Fitting a helical minibinder to a bacterial sigma subunit

A surface that mixes exposed aromatic and aliphatic side chains with arginines and glutamines sets a binder two tasks: to cover the greasy groups, and to leave the polar ones either in water or paired with a partner. This site on the sigma subunit of bacterial RNA polymerase posed that problem along an extended stretch of helices and loops.

The target sequence was: MRQLKIIKQVTHRENSFLDKYLNKIGKIKLISTEEEVSLARRIHKGDMEARDCLINANLRFVVSVAKQYQNLGLSLADLINEGNFGLIEAAQRFDEKRGFKFISYAVWWIRQAIMQALAENVRIVRFPLNRIYLINKIKKIITELA

The starting binder, 87 residues forming two helices joined by a loop, was: MERKEELRKEFEELYRELMKEFIKQYAKFRKIAKIVDAYFDNGGGGGDDESFKKLKKALKEYEKQQKVVLTIMRELRKIKKILEALQ

Backbone model:
Amino acid sequence: MRQLKIIKQVTHRENSFLDKYLNKIGKIKLISTEEEVSLARRIHKGDMEARDCLINANLRFVVSVAKQYQNLGLSLADLINEGNFGLIEAAQRFDEKRGFKFISYAVWWIRQAIMQALAENVRIVRFPLNRIYLINKIKKIITELA
Amino acid sequence: MERKEELRKEFEELYRELMKEFIKQYAKFRKIAKIVDAYFDNGGGGGDDESFKKLKKALKEYEKQQKVVLTIMRELRKIKKILEALQ
Repeated sequence: MRQLKIIKQVTHRENSFLDKYLNKIGKIKLISTEEEVSLARRIHKGDMEARDCLINANLRFVVSVAKQYQNLGLSLADLINEGNFGLIEAAQRFDEKRGFKFISYAVWWIRQAIMQALAENVRIVRFPLNRIYLINKIKKIITELA
Repeated sequence: MERKEELRKEFEELYRELMKEFIKQYAKFRKIAKIVDAYFDNGGGGGDDESFKKLKKALKEYEKQQKVVLTIMRELRKIKKILEALQ
């Protein structure tokens, strides 16, 4: 519970808390495949604590994946936030009976979330051509008035 | 000034054309992603070898198309920096 609050704060307070976040998640112990199966069964029964446990055990993996997408327009903090949403989706959808290890399934959802966020950033963040055009237009008018 | 303005217009056109290509390649990427998702939901549930082979093939195509999309994103970012420098 407390660690999920810290994750949400990192998404709103980028660089000031990122190092603290990384340090805290580095201390969370990995879980075995048998523990993953047990948690998945509890999640299917609506156990939100089991979901949080499975998520927390894999937060370090999200960081590892997110680093692969740096320098494409989103900060590492934003990439981690989007990857964490993917991890949450994976935890809610994972079917332990299908024979996949959770991490193999989770990497798919993490990448999907990050790729979607990157693509949305490309579309939403219009290159400020309108702003540059406007500034140049104003400069020309000022020059003509002088 | 006249040379700087001509370069700016050329890079603006390049940016627009590359953005069109990004949209096209990202749409292809989304189609491949849907195929992979379907194999995770349907094909992987049976555990049979044929379904698993199809999933692995789809994941390989996903990674190839992801590379294409990421390459276009990197080039768009380079052109954006050039346009900022020509301001």

All structures and binding effects described here, however reasonable they look, were computed and not measured. Each mutant was built on the best design so far and compared with it. Mutated residues always belonged to the binder, and their contact partners to the target.

The first mutant had leucine in place of Val36, which rested on target Trp108, and phenylalanine in place of Gln66, which hydrogen-bonded to target Tyr69 and touched Met115. It was a far poorer predicted binder, with no reliable docking arrangement. Crowding or the missing hydrogen bond may have been responsible.

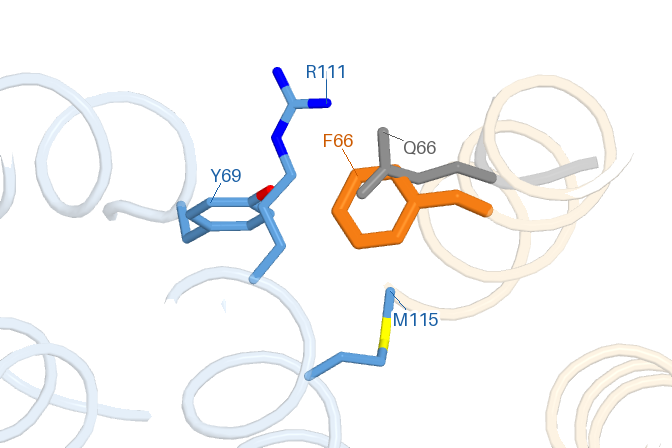
Phenylalanine in place of Gln66, with the old side chain gray, the new one orange, and target Tyr69, Arg111 and Met115 blue. The close-ups each come from a single predicted structure, whose polar contacts are dashed; only those that persist from model to model count as bonds in the text.

Next came histidine in place of Arg8, which had no lasting contact, and tyrosine in place of Gly44, a loop residue that grazed target Arg98. The predicted effect was about neutral, and the starting design was retained. The binder shifted, but His8 only brushed target Phe127, and Tyr44 only Arg98 and Phe100, probably burying too little surface to matter.

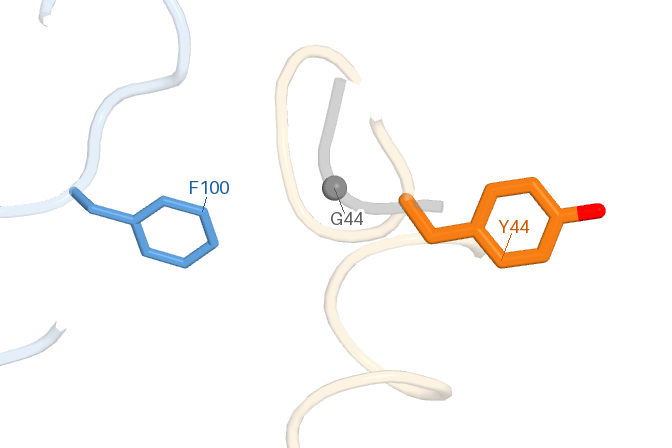
Tyrosine in place of Gly44, near target Phe100.

The third mutant carried glutamine in place of Glu12, arginine in place of Tyr26 and serine in place of Phe40. Glu12 had no regular partner, Tyr26 touched target Ala119, and Phe40 lay against target Phe100, Tyr105 and Trp108 while its backbone bonded to Arg98. The mutant greatly underperformed in silico and could not be placed with confidence. Removing a ring from that aromatic cluster was a plausible cause, though not isolated.

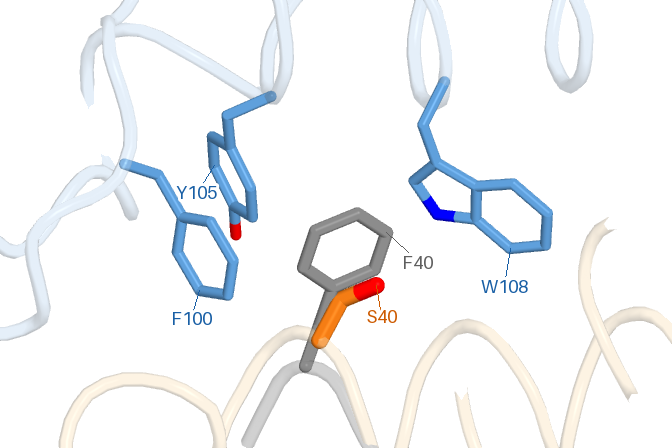
Serine in place of Phe40, overlaid on the earlier pose with target Phe100, Tyr105 and Trp108.

Isoleucine in place of Tyr15 was paired with tryptophan in place of Phe29. The original rings touched target Phe127 and Met115, respectively. The predicted effect was negative. In a shifted pose both contacts survived, and Ile15 added target Leu129 while Trp29 added Gln112, so the contacts did not explain the decline.

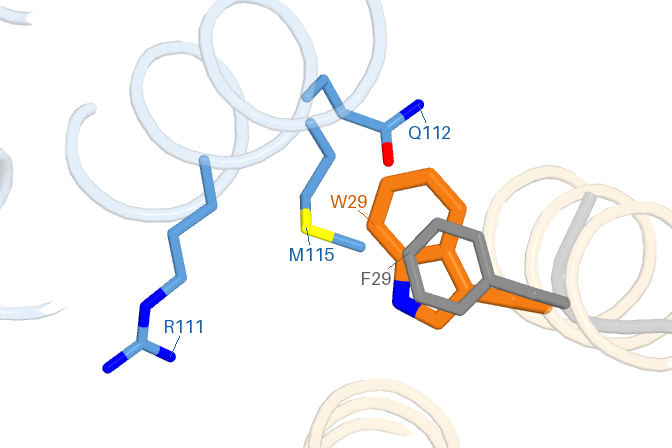
Tryptophan in place of Phe29, beside target Arg111, Gln112 and Met115.

The fifth mutant had isoleucine in place of Arg8, which lacked a partner, and serine in place of Tyr62, which leaned on target Trp108 and Gln112 and hydrogen-bonded to the latter. It outperformed the start in silico and became the best design so far. Ile8 made no lasting contact, and Ser62 still touched Trp108. As the binder moved, its Phe29 reached target Gln112, its Arg30 hydrogen-bonded to Gln112, and its Asp37 to Trp108. Removing a bulky ring from the second helix may have let the first settle closer.

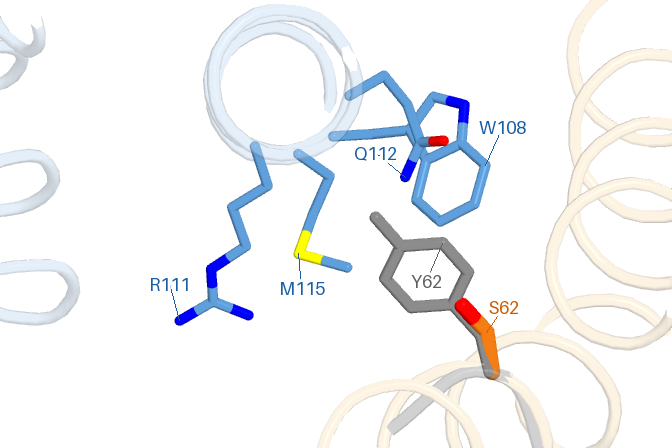
Serine in place of Tyr62, with target Trp108, Arg111, Gln112 and Met115.

To this design were added isoleucine in place of Lys9, leucine in place of Glu12 and lysine in place of Gly44. The first two old residues had no stable contacts, and the glycine skimmed target Arg98. The predicted effect was positive, and all three mutations were kept. In the adjusted pose Ile9 met target Ile135, Leu12 met Phe127 and Ile132, and Lys44 brushed Arg98 and Phe100. A backbone hydrogen bond with Arg98 passed from binder Phe40 to Gly45. Exchanging charges for aliphatic groups probably extended the hydrophobic interface.

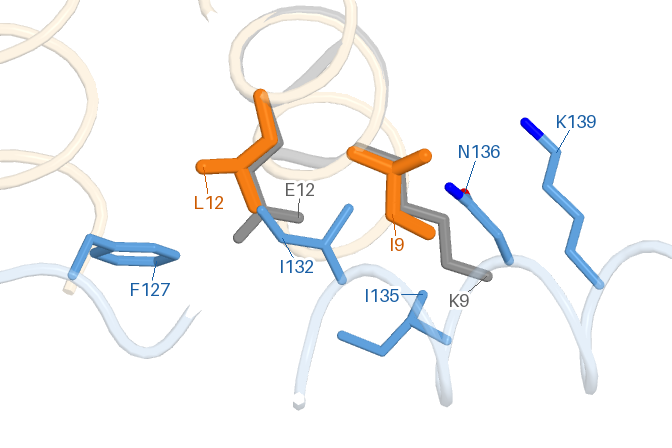
Leucine in place of Glu12 and isoleucine in place of Lys9, near target Phe127, Ile132 and Ile135, with the old binder overlaid on the new pose.

The seventh mutant put asparagine in place of both Tyr26, which touched target Ala119, and Val69, which touched target Met115. It was a much poorer predicted binder and gave no dependable model of the complex. Amides are costly to strip of water, which likely made them poor partners for these nonpolar residues.

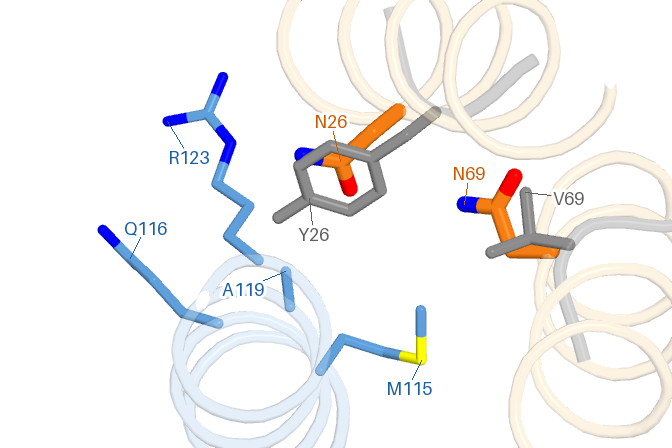
Asparagine in place of Tyr26 and Val69, with target Met115, Gln116, Ala119 and Arg123.

Methionine in place of Phe22, tyrosine in place of Phe29 and alanine in place of Leu83 followed. On the target, Phe22 covered Ala119 and Val122, Phe29 covered Gln112 and Met115, and Leu83 just reached Phe127. The predicted effect was strongly negative, and the binder's position became uncertain. A lost ring or a buried hydroxyl could have contributed.

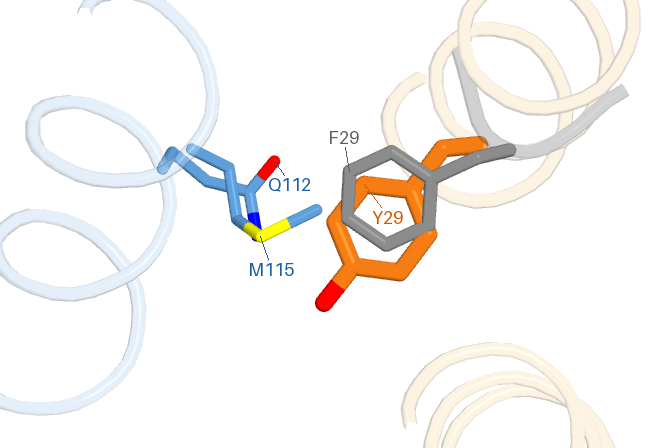
Tyrosine in place of Phe29, overlaid on the earlier pose with target Gln112 and Met115.

The ninth mutant combined histidine in place of Leu12, phenylalanine in place of Tyr26 and phenylalanine in place of Lys80. Leu12 touched target Phe127 and Ile132, Tyr26 touched Ala119, and Lys80 had no regular partner. It underperformed in silico by a wide margin. Yet His12 added target Leu129, Phe26 added Gln116, and Phe80 reached Val125 and Phe127. Elsewhere, binder Asp37 traded target Trp108 for a salt bridge with Arg93, and the backbone bonds to Arg98 rearranged. These contacts offered no clear explanation.

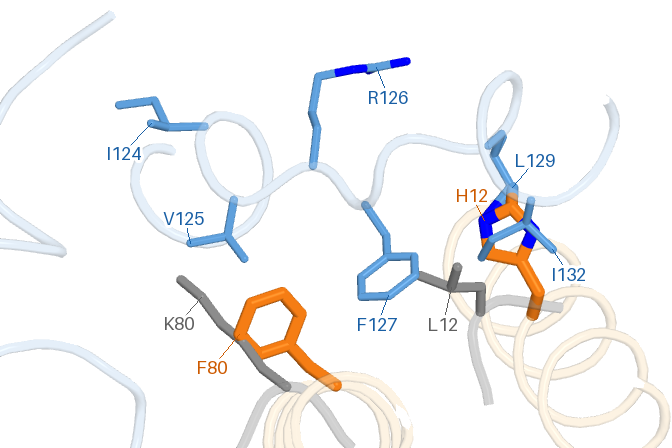
Histidine in place of Leu12 and phenylalanine in place of Lys80, around target Val125, Phe127, Leu129 and Ile132.

Then came tryptophan in place of Tyr15, lysine in place of Met19 and proline in place of Gly46. Tyr15 grazed target Val122, Met19 rested on it, and Gly46 had no lasting contact. This was a better predicted binder and became the best design so far. The pose shifted, with Trp15 against target Val125 and Phe127, and Pro46 against Gly99 and Phe100, although binder Gly45 lost its bond to Arg98. Lys19 hydrogen-bonded to the target backbone at Val122, Arg123 and Val125. Carbonyls at the end of a helix suit an ammonium group, which may have offset repulsion from target Arg126 nearby.

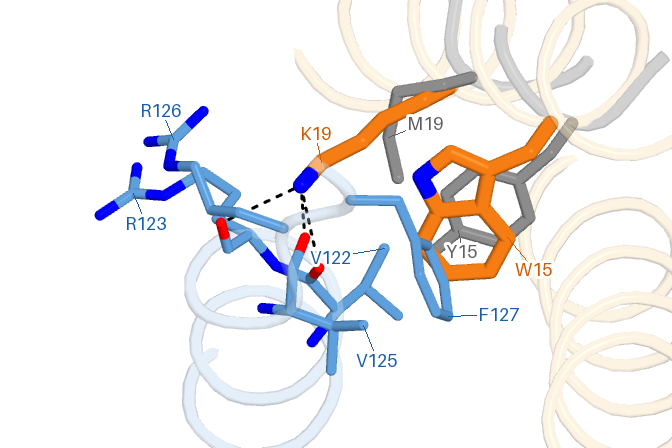
Lysine in place of Met19 and tryptophan in place of Tyr15, with target Val122, Arg123, Val125, Arg126 and Phe127.

The eleventh mutant had leucine in place of Lys19, the donor of those backbone bonds, and methionine in place of Leu76, which skimmed target Val122. The predicted effect was negative. Met76 sat against Val122, but Leu19 hardly reached it. The added packing apparently did not repay the lost hydrogen bonds.

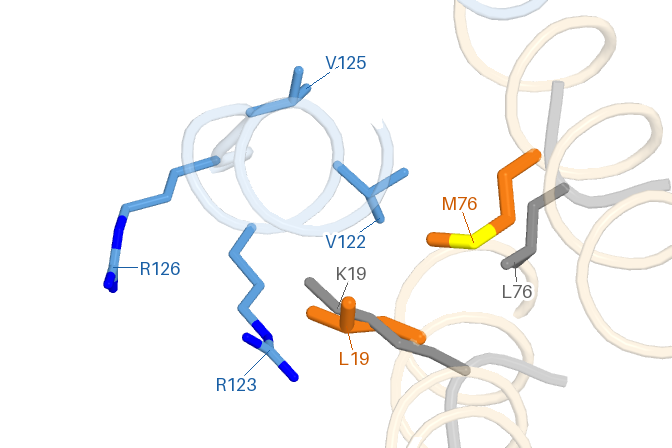
Leucine in place of Lys19 and methionine in place of Leu76, near target Val122, Arg123, Val125 and Arg126.

Valine in place of Ala33, which faced target Trp108, came with alanine in place of Met73, which covered target Leu118 and Ala119. The mutant underperformed severely in silico, and no trustworthy pose emerged. Valine may have crowded the tryptophan, or alanine may have left a cavity.

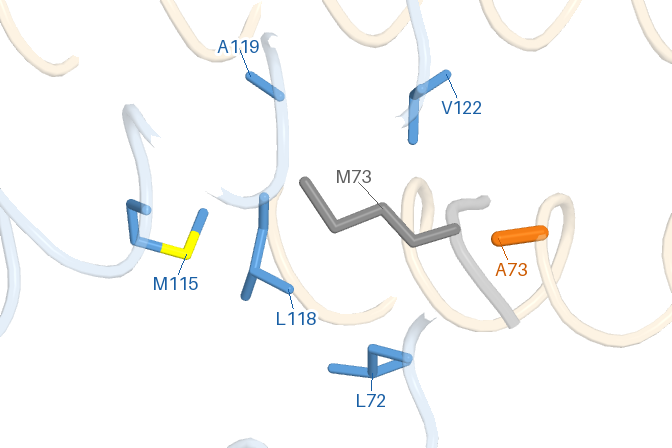
Alanine in place of Met73, overlaid on the earlier pose with target Leu118, Ala119 and Val122.

The next mutant carried glutamine in place of both Leu59 and Arg77, and aspartate in place of Glu84. Leu59 touched target Trp108, Arg77 lay along Asn71 and Leu72 and bonded to the Asn71 backbone, and Glu84 had no stable contact. It was a far poorer predicted binder, without a credible placement. The glutamines were the likelier causes, since both replaced interface residues.

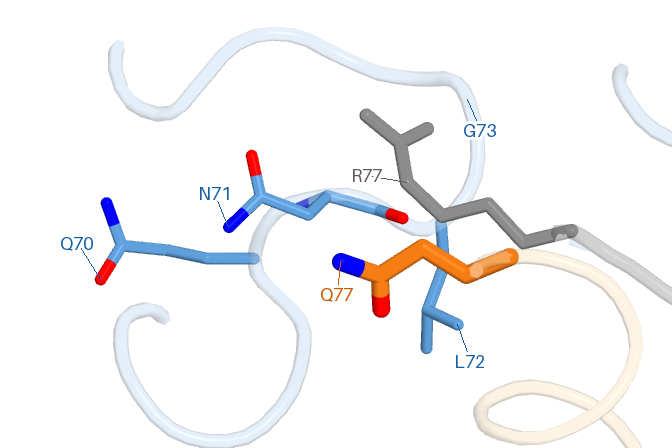
Glutamine in place of Arg77, beside target Gln70, Asn71, Leu72 and Gly73.

Arginine in place of Phe40 was combined with lysine in place of Pro46. The phenylalanine sat among target Phe100, Tyr105 and Trp108, and the proline against Gly99 and Phe100. The predicted effect was large and negative. Arg40 ended up against target Arg93, and Lys46 merely brushed Arg98. The displaced binder gained a hydrogen bond from Ser62 to target Trp108 but lost polar links made by its Arg30, Asp37 and Asp41. Positive charges probably suited this arginine-bordered aromatic patch poorly.

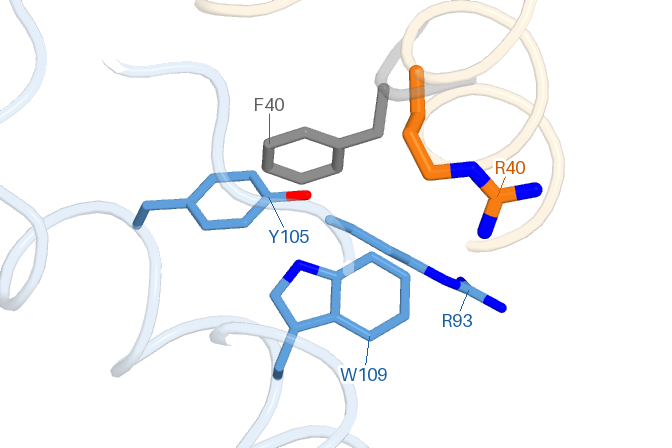
Arginine in place of Phe40, near target Arg93, Tyr105 and Trp109, with the old binder overlaid on the new pose.

The fifteenth mutant had valine in place of Lys19, leucine in place of Arg30 and lysine in place of Val69. The old residues respectively bonded to the target backbone, bonded to Gln112 and touched Met115. It greatly underperformed in silico, leaving the pose unresolved. Nonpolar groups replacing hydrogen-bond donors, and a charge facing methionine, were all plausible liabilities.

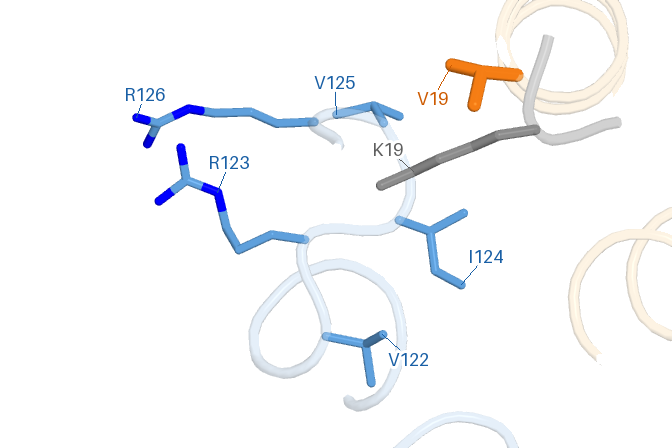
Valine in place of Lys19, with target Val122 through Arg126.

Another mutant combined phenylalanine in place of Asp37, serine in place of Met73 and glutamine in place of Arg77. Their former target partners were, in order, Trp108, Leu118 with Ala119, and Asn71 with Leu72. It was a poorer predicted binder. Phe37 met target Tyr105, Trp108 and Trp109, Ser73 bonded to the target Gln70 backbone, and Gln77 touched Asn71. The binder shifted, and its Phe22 gained contacts, but Trp15 left target Phe127 and Lys19 lost its bonds to Val122 and Arg123. The new contacts seemingly came at the expense of better ones.

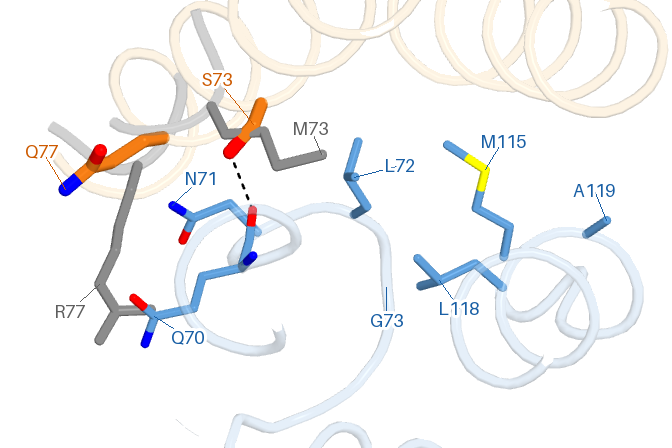
Serine in place of Met73 and glutamine in place of Arg77, with target Gln70, Asn71, Leu72, Leu118 and Ala119.

The seventeenth mutant had tyrosine in place of Arg30, glutamate in place of Asp41 and histidine in place of Arg74. Arg30 bonded to target Gln112, Asp41 formed a salt bridge with Arg93 and a backbone bond to Arg98, and Arg74 rested on Leu72. The predicted effect was strongly negative. Glu41 preserved the aspartate's interactions, whereas Tyr30 had no lasting partner and His74 scarcely reached Leu72, suggesting that the cost lay in losing one or both arginines.

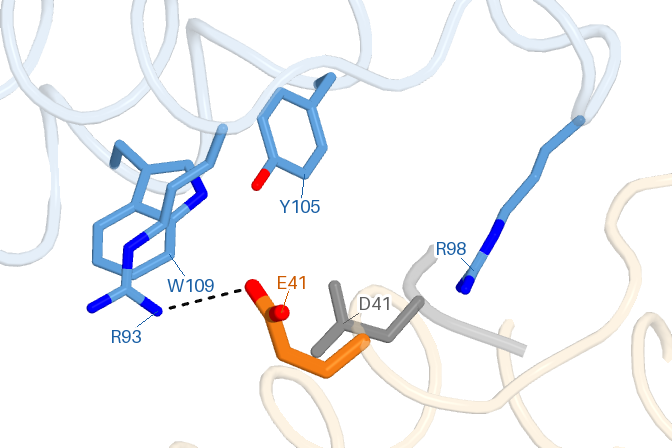
Glutamate in place of Asp41, with target Arg93, Arg98, Tyr105 and Trp109.

The best design overall was the tenth mutant, a far better predicted binder than the start, with a confidently modelled interface. It had acquired Ile8, Ile9, Leu12, Trp15, Lys19, Lys44, Pro46 and Ser62.

Its sequence was: MERKEELIIEFLELWRELKKEFIKQYAKFRKIAKIVDAYFDNGKGPGDDESFKKLKKALKESEKQQKVVLTIMRELRKIKKILEALQ

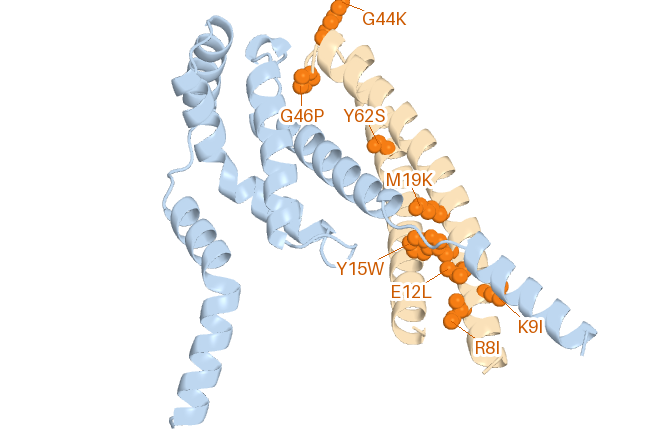
The final complex, with the target pale blue, the binder pale orange and side chains that differ from the start as orange spheres.

The predictions favored a long hydrophobic face on the binder. Phe40 and Pro46 covered the aromatic patch around target Phe100. Binder Phe22, Tyr26, Phe29, Val69 and Met73 enclosed the target helix from Met115 to Val122, while Leu12 and Trp15 extended the cover to target Phe127. Polar groups were favored where they had partners: binder Lys19 at the target backbone around Arg123, Arg30 at Gln112, Asp37 at Trp108, Asp41 at Arg93, Gln66 at Tyr69 and Arg77 at the Asn71 backbone. A small residue appeared preferable at binder position 62.

Because mutations came in groups, these individual preferences remained inferences. Taken together, the predictions disfavored charged or small polar residues on the hydrophobic face, extra bulk at binder positions 29, 33 and 36, and nonpolar replacements for its hydrogen-bonding side chains.